Fitting a nanobody to a mixed aromatic and charged site on a DUF3850 protein

A site that sets aromatic and aliphatic side chains right beside acidic and basic ones poses an awkward problem: a binder has to cover the greasy surface without leaving the nearby charges stripped of water and short of partners. That was the situation for this nanobody (VHH) against a DUF3850 domain-containing protein from Bacteroides. All structures and binding effects described here were computed, and none was measured.

Target sequence: MKHLIEVMFADAIPNFKLTITNIVMNHELKTWPPYYQAIIDGKKRFEIRKNDRCFSVGDVLRLREYDPIKEYDPITEKYTGRYCYVRVDYVLSDFLALEEDYVAMSITLIN

Starting nanobody: QVQLQESGGGLVQAGGSLRLSCVASGRTSSDALMVWFRQAPGKERKFVAAILFGRTRYAESVKGRFTISRDNAKNTVHLQMNSLKPEDTAVYYCHSEYEPTDDEYWGKGTQVTVSS

In silico complex, binder last:
């Protein structure tokens, strides 16, 4: 159903493609399963990360659920297939309680 | 910002046992993926055992003989090695990963030598 609707409107509604392609994903992060679940449950509304990607307010993060112990399973995929998008609403950097090069970020799920 | 130090290696006769320890210091967490690797002379580093959130994995060559365990109060991971064989001779490395960094951390290794 969705694919047929997209095909029918692809040339007639050019802004529809631009709207879909204008989702700005700034960064993609591996998110371990318990943390991923807490985020989608609305319990974990922050991320603490090494700032190796220059995180900024307004960034959109793609959080991909990733189970690192599956590297050591025979013939398995470490990415579970779940993912979500979050927007960075606030960045705490250069803070005494954070190790240098780390940031704490408030995040909001994007549906 | 994580330092890993292995201990407990040494010389042991075939059929014997050793218990390796890996102490993590610095920015440590009970949530880390902790892994033992080993490297025999002239060979590539190979997976031995892993632990994460109480879940464990073992290489086929050590399954049933080695046991990985974790003491979160001491930030220590152990590898109990039983029924040792000469082919278990290697430098054993402790390895950790933490979600926030995407970085990998390695210890300096501890030598295990199993004589026949």
């Amino acid at each position: 159903m969705k694919h047929l609707i997209e095909v029918m409107f692809a040339d007639a509604i050019p802004n529809f493609k631009l709207t879909i392609t204008n989702i700005v994903m700034n960064h993609e992060l591996k998110t371990w399963p318990p943390y991923y679940q807490a985020i989608i449950d609305g319990k974990k509304r922050f991320e603490i990360r090494k700032n190796d990607r220059c995180f900024s307010v307004g960034d959109v993060l793609r959080l991909r659920e990733y189970d690192p112990i599956k590297e050591y399973d025979p013939i398995t995929e470490k990415y579970t297939g779940r993912y979500c998008y979050v927007r960075v609403d606030y960045v705490l950097s250069d803070f005494l309680a954070l190790e240098e090069d780390y940031v704490a970020m408030s995040i909001t799920l994007i549906n | 910002q994580v330092q890993l130090q292995e201990s407990g290696g040494g010389l042991v006769q075939a059929g014997g046992s050793l218990r390796l320890s890996c102490v993590a210091s610095g920015r440590t967490s009970s949530d880390a993926l902790m892994v033992w690797f080993r490297q025999a002379p002239g060979k590539e580093r190979k997976f031995v055992a892993a632990i994460l959130f109480g879940r464990t994995r073992y290489a086929e060559s050590v399954k049933g003989r080695f046991t990985i365990s974790r003491d979160n109060a001491k930030n220590t991971v152990h590898l109990q090695m039983n029924s040792l064989k000469p082919e278990d001779t290697a430098v054993y490395y402790c390895h950790s990963e933490y979600e926030p960094t995407d970085d990998e951390y390695w210890g300096k290794g501890t030598q295990v030598t199993v004589s026949s």

Numbering runs sequentially along each chain and follows no antibody scheme. In the starting model, binder Leu33 and Leu52 lay against target Trp32, Pro68 and Ile69, while CDR3 reached the strand carrying target Glu47, Arg49 and Lys50. Each step was made on the best design up to that point, called the parent, and was compared with it.

The first step, R55L in CDR2, was expected to hurt binding badly. Binder Arg55 had formed a salt bridge with target Asp67 while resting against target Ile69. With leucine there, the complex could not be modelled reliably, so the new contacts are unknown. Arginine offers both a hydrocarbon stem and a charged tip, and a reasonable inference is that this spot needed the tip too.

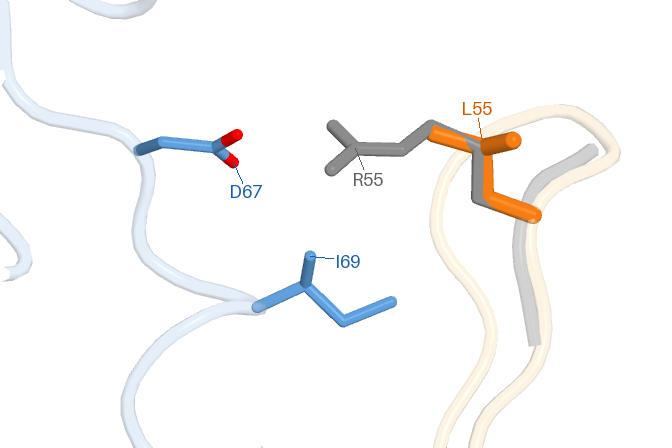
R55L laid onto the parent's pose near target Asp67 and Ile69, with the old side chain in gray, the new one in orange and target residues in blue. In every panel, a dashed line is a polar contact in that particular model; a bond that most other predictions lack is treated as absent in the text.

E99Y, in CDR3, was expected to help. Binder Glu99 had made a salt bridge with target Arg49 and a hydrogen bond to the backbone of target Trp32, but it also sat near the like charge of target Glu47. Tyrosine stayed against target Trp32 and Tyr35, reached Thr31, and hydrogen bonded to Glu47 and Arg49. A neutral hydroxyl that can both donate and accept plausibly suited that pair of opposite charges.

Contacts shifted along the loop as well. Binder Pro100 and Asp103 lost their links to target Lys50, and the proline settled against target Arg49. Binder Asp102 traded its closeness to target Asp52 for a salt bridge with target Lys30. E99Y was carried forward.

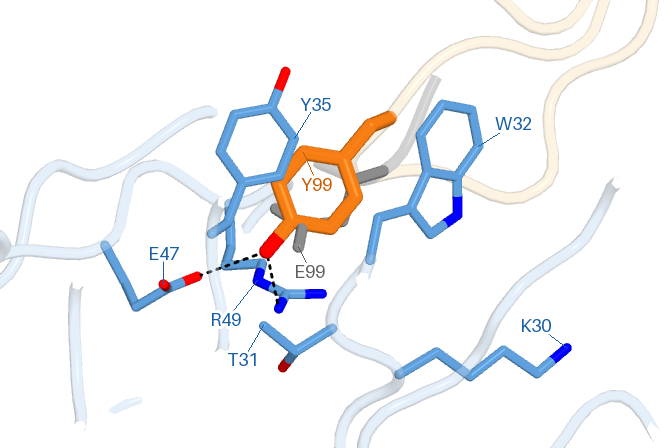
E99Y among target Lys30, Thr31, Trp32, Tyr35, Glu47 and Arg49.

With A32I in CDR1, the expectation was that binding would be hurt severely. Alanine and isoleucine alike only grazed target Trp32, and the variant even gained a hydrogen bond from binder Asp103 to target Tyr102. The contacts did not explain the result. A bulky, beta-branched residue may have fitted poorly within the nanobody's own loop, but that is a guess. Alanine stayed.

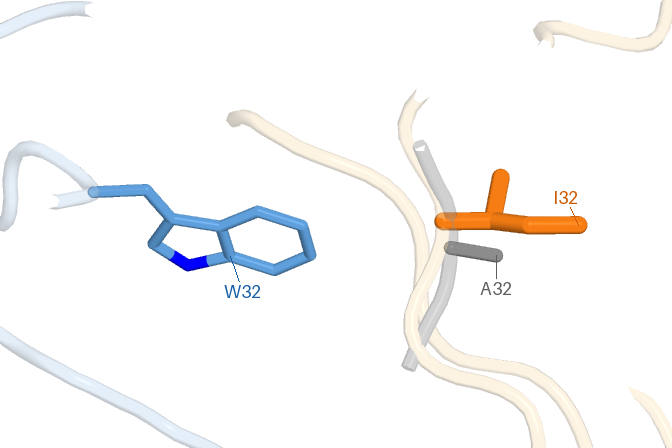
A32I beside target Trp32.

Next came P100V in CDR3, which was expected to help. Where binder Pro100 had leaned on target Arg49, valine lay against target Ile48 and Tyr102 and made a main-chain hydrogen bond with the backbone of target Lys50. Valine has the amide hydrogen that proline lacks and a less restricted backbone, which may have let the loop pair more comfortably with the target strand.

Binder Tyr99 also gained packing against target Glu47, as did binder Thr101 against target Lys50. In exchange, binder Asp102 was again near target Asp52, binder Asp31 lost its packing with target Tyr35, and binder Arg57 lost its contact with target Tyr72 and its salt bridge to target Asp73. The design with E99Y+P100V became the parent.

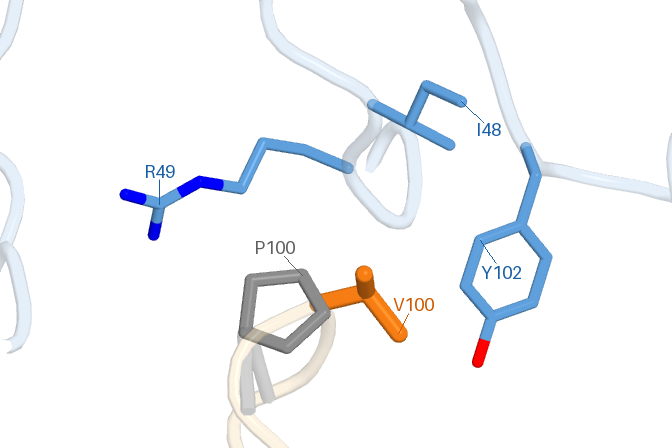
P100V with target Ile48, Arg49 and Tyr102.

The CDR3 pair E97R+T101S was also expected to help. Binder Glu97 had been in marginal contact with target Trp32 and Tyr72, and arginine merely brushed Trp32. Serine at 101 lay against target Lys50 as threonine had, while binder Val100 lost its contact with target Ile48. Nothing in those contacts accounted for a gain. The charge reversal might have suited nearby target Glu71, but the benefit could not be assigned to either mutation alone. Both were kept.

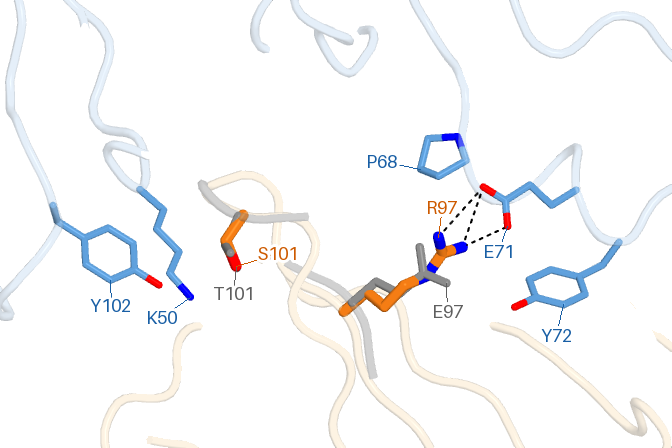
E97R+T101S with target Lys50, Pro68, Glu71, Tyr72 and Tyr102.

On this new parent, Y99L was expected to hurt a great deal. Leucine still touched target Trp32, Tyr35 and Arg49, but it gave up tyrosine's packing with target Thr31 and Glu47 and the hydrogen bonds to Glu47 and Arg49. Binder Leu33 also came away from target Ile69. The likely trouble was a purely hydrocarbon side chain covering charged groups while offering them no partner. Tyrosine was retained.

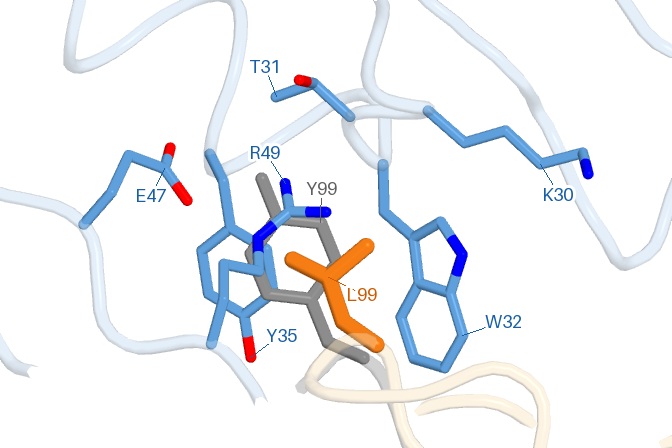
Y99L surrounded by target Lys30, Thr31, Trp32, Tyr35, Glu47 and Arg49.

R97I was expected to hurt as well, though less dramatically. Either side chain made only glancing contact with target Trp32, and binder Asp102 was no longer close to target Asp52, which should if anything have been favorable. Direct contacts therefore gave no explanation. The comparison did suggest that binder Arg97 contributed something, perhaps through longer-range electrostatics or loop shape, and it remained in the parent.

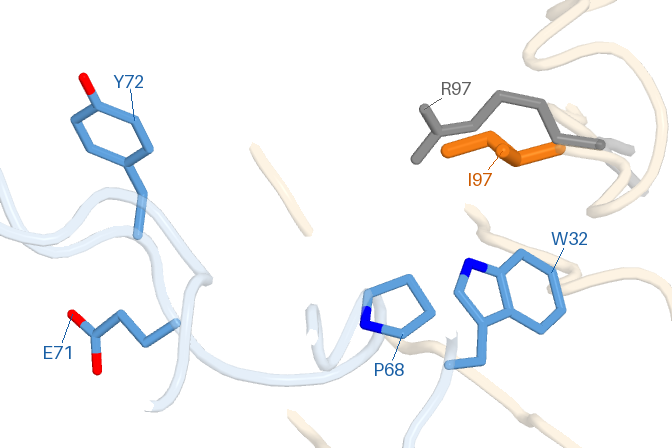
R97I near target Trp32, Pro68, Glu71 and Tyr72.

Y99E restored the starting residue and was expected to make little difference. Glutamate recovered its salt bridge and main-chain hydrogen bond with target Arg49 and its hydrogen bond to the backbone of target Trp32, along with its uncomfortable closeness to target Glu47. Binder Asp31 lost its hydrogen bond to target Tyr35.

The parent kept tyrosine, but its earlier advantage over glutamate had evidently depended on context. Binder positions 97, 100 and 101 had changed in the meantime, and the altered loop may have accommodated glutamate better.

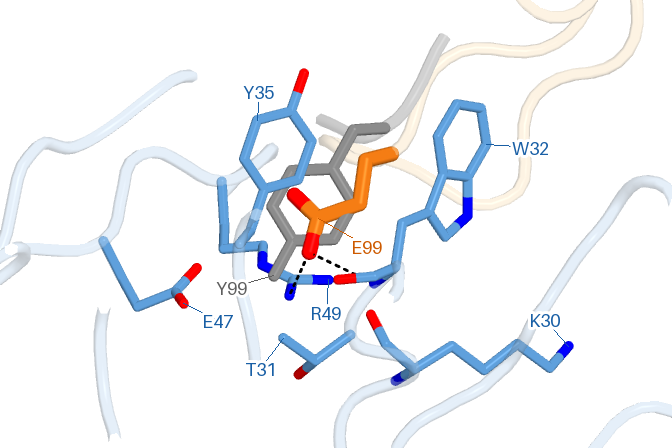
Y99E with target Thr31, Trp32, Tyr35, Glu47 and Arg49.

A50W+Y99R, spanning CDR2 and CDR3, was expected to hurt heavily. In the parent, the small binder Ala50 sat against target Ile69, and binder Tyr99 bonded to target Glu47 and Arg49. The variant yielded no trustworthy bound arrangement. Tryptophan could have crowded target Ile69, or the new arginine could have been repelled by target Arg49, but this step could not separate those possibilities. Neither mutation was kept.

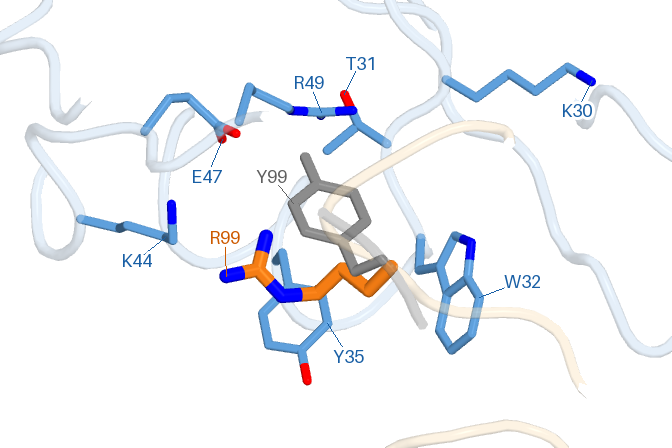
The Y99R mutation of this pair, with target Trp32, Tyr35, Lys44, Glu47 and Arg49.

Y99H was expected to leave binding about where it was. Histidine preserved ring contacts with target Thr31, Trp32, Tyr35 and Arg49, and it hydrogen bonded to Arg49 through both side chain and backbone, although contact with target Glu47 disappeared. Elsewhere, binder Gln1 gained a hydrogen bond to target Glu99, and binder Asp31 regained packing with target Tyr35.

Histidine, glutamate and tyrosine all gave target Arg49 a polar side-chain partner, which leucine could not, so that seemed the most likely common requirement. The parent was unchanged.

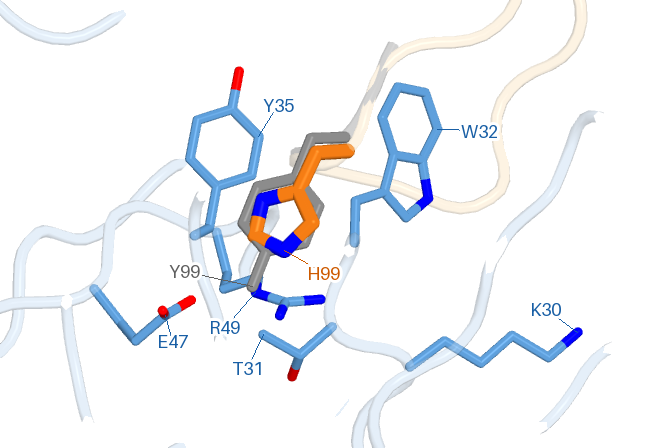
Y99H alongside target Thr31, Trp32, Tyr35, Glu47 and Arg49.

In CDR1, D31Q was expected neither to help nor to hurt appreciably. Glutamine hydrogen bonded to target Tyr35 just as binder Asp31 had. A tyrosine hydroxyl can pair with an amide or a carboxylate, so the negative charge appeared dispensable. With nothing gained, aspartate stayed.

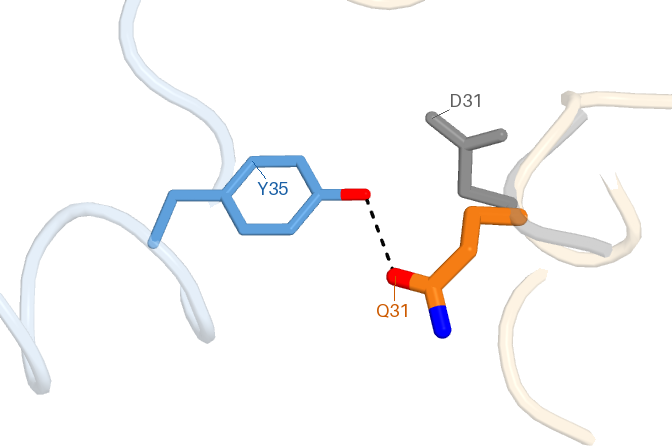
D31Q next to target Tyr35.

The combination R57L+Y99R was expected to hurt sharply. Leucine at 57, in CDR2, maintained the contact with target Ile69. Arginine at 99 lay against target Trp32 and Tyr35, hydrogen bonded to Tyr35 and made a backbone hydrogen bond to target Arg49. However, it lost tyrosine's side-chain bonds to target Glu47 and Arg49 and brought a positive charge near target Lys44. Binder Leu33 also lost contact with target Ile69.

The contacts made binder Arg99 the more obvious suspect, but it was never tested alone, and removing binder Arg57 could have mattered too. The pair was dropped.

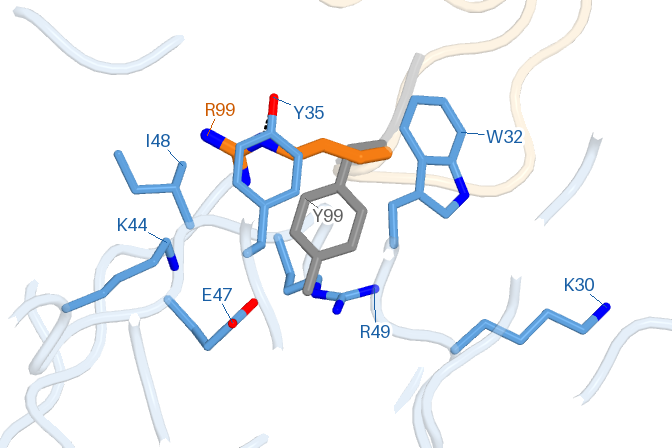
Y99R from this step, with target Trp32, Tyr35, Lys44, Glu47, Ile48 and Arg49.

No real change was expected from D31E+L33F in CDR1. Glutamate at 31 lost the hydrogen bond to target Tyr35 and only skimmed that residue and target Trp32. Phenylalanine at 33 kept leucine's contacts with target Pro68 and Ile69 and extended to Trp32. Extra packing may have offset the lost bond, or both effects may have been small. The parent stood.

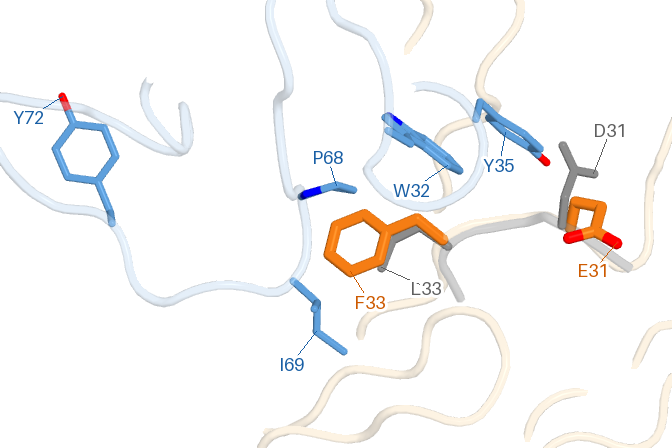
D31E+L33F with target Trp32, Tyr35, Pro68, Ile69 and Tyr72.

Y98Q in CDR3 was expected to be roughly neutral. Binder Tyr98 had hardly engaged target Trp32, and glutamine did no more, while binder Gln1 picked up a contact with target Glu99. Unlike its neighbor at 99, this side chain seemed peripheral to the interface. The mutation was not carried forward.

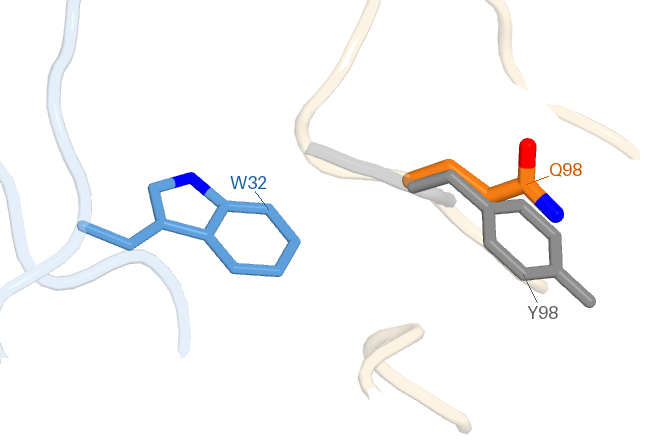
Y98Q near target Trp32.

For F53M in CDR2, binding was again expected to stay much the same. Binder Phe53 had rested on target Pro34, and methionine held that contact while also reaching target Tyr35. A flexible hydrophobic chain could apparently stand in for the ring, though the added contact brought no clear benefit. Phenylalanine remained.

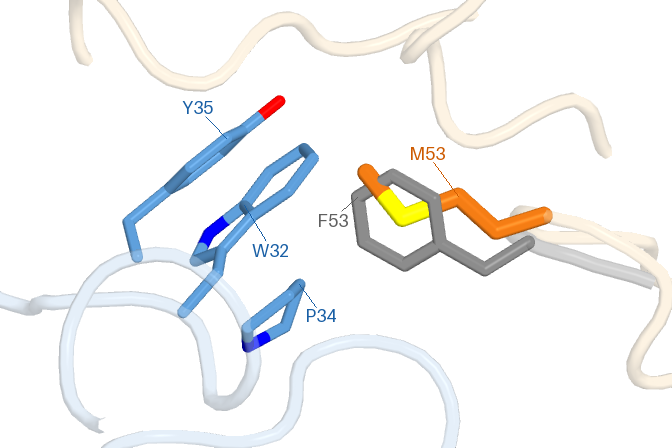
F53M with target Trp32, Pro34 and Tyr35.

R97K+D103W, both in CDR3, was expected to hurt greatly. Lysine at 97 formed a salt bridge with target Glu71 that arginine had not made. Tryptophan at 103, however, gave up aspartate's salt bridge with target Lys50 and scarcely reached that residue. Swapping a charge partner for a large ring with little to lie against was a plausible cost, although the two mutations were not tested separately. Both were discarded.

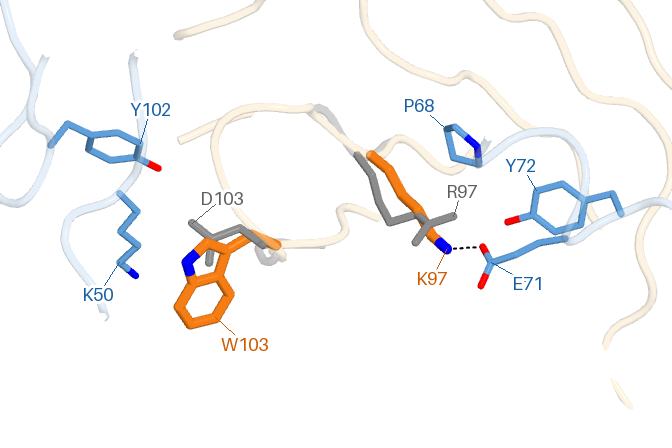
R97K+D103W with target Lys50, Pro68, Glu71, Tyr72 and Tyr102.

The best design overall carried E97R+E99Y+P100V+T101S. Together these mutations were expected to help greatly relative to the starting nanobody, and the interface was predicted with confidence.

Final nanobody: QVQLQESGGGLVQAGGSLRLSCVASGRTSSDALMVWFRQAPGKERKFVAAILFGRTRYAESVKGRFTISRDNAKNTVHLQMNSLKPEDTAVYYCHSRYYVSDDEYWGKGTQVTVSS

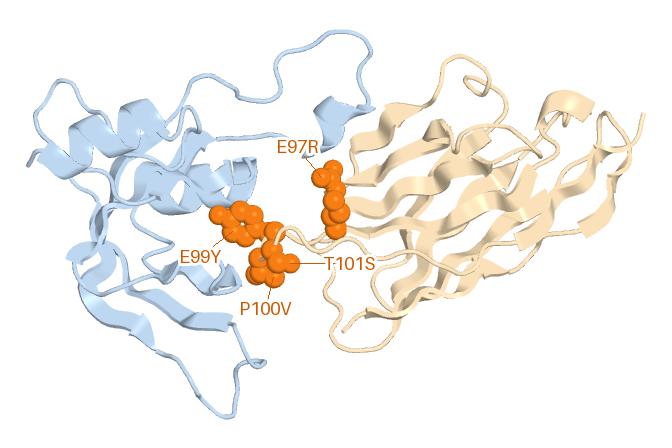
The whole final complex, with the target in pale blue, the binder in pale orange and side chains that differ from the start as orange spheres.

For this target, the predictions favored a CDR3 that followed the charged strand and supplied polar partners. Binder position 99 did best with a side chain that covered target Trp32 and Tyr35 while bonding to target Arg49: tyrosine, or comparably histidine or glutamate in the final loop. Valine was preferred to proline at binder position 100, where it paired with the backbone of target Lys50 and touched target Tyr102. Binder Ser101 and Asp103 also engaged that lysine, and arginine was preferred to isoleucine at binder position 97 despite little direct contact.

Across the rest of the site, the favored design placed binder Leu33, Ala50 and Leu52 over the hydrophobic patch around target Pro68 and Ile69, with salt bridges from binder Arg55 to target Asp67 and from binder Arg27 to target Glu99. Binder positions 31, 33, 53 and 98 tolerated the substitutions tried. The predictions argued against replacing the polar residues at binder positions 55, 97 and 99 with aliphatic ones, and against isoleucine at 32. Tryptophan at 50 or 103 and arginine at 99 also looked best avoided, though the evidence there came only from paired mutations.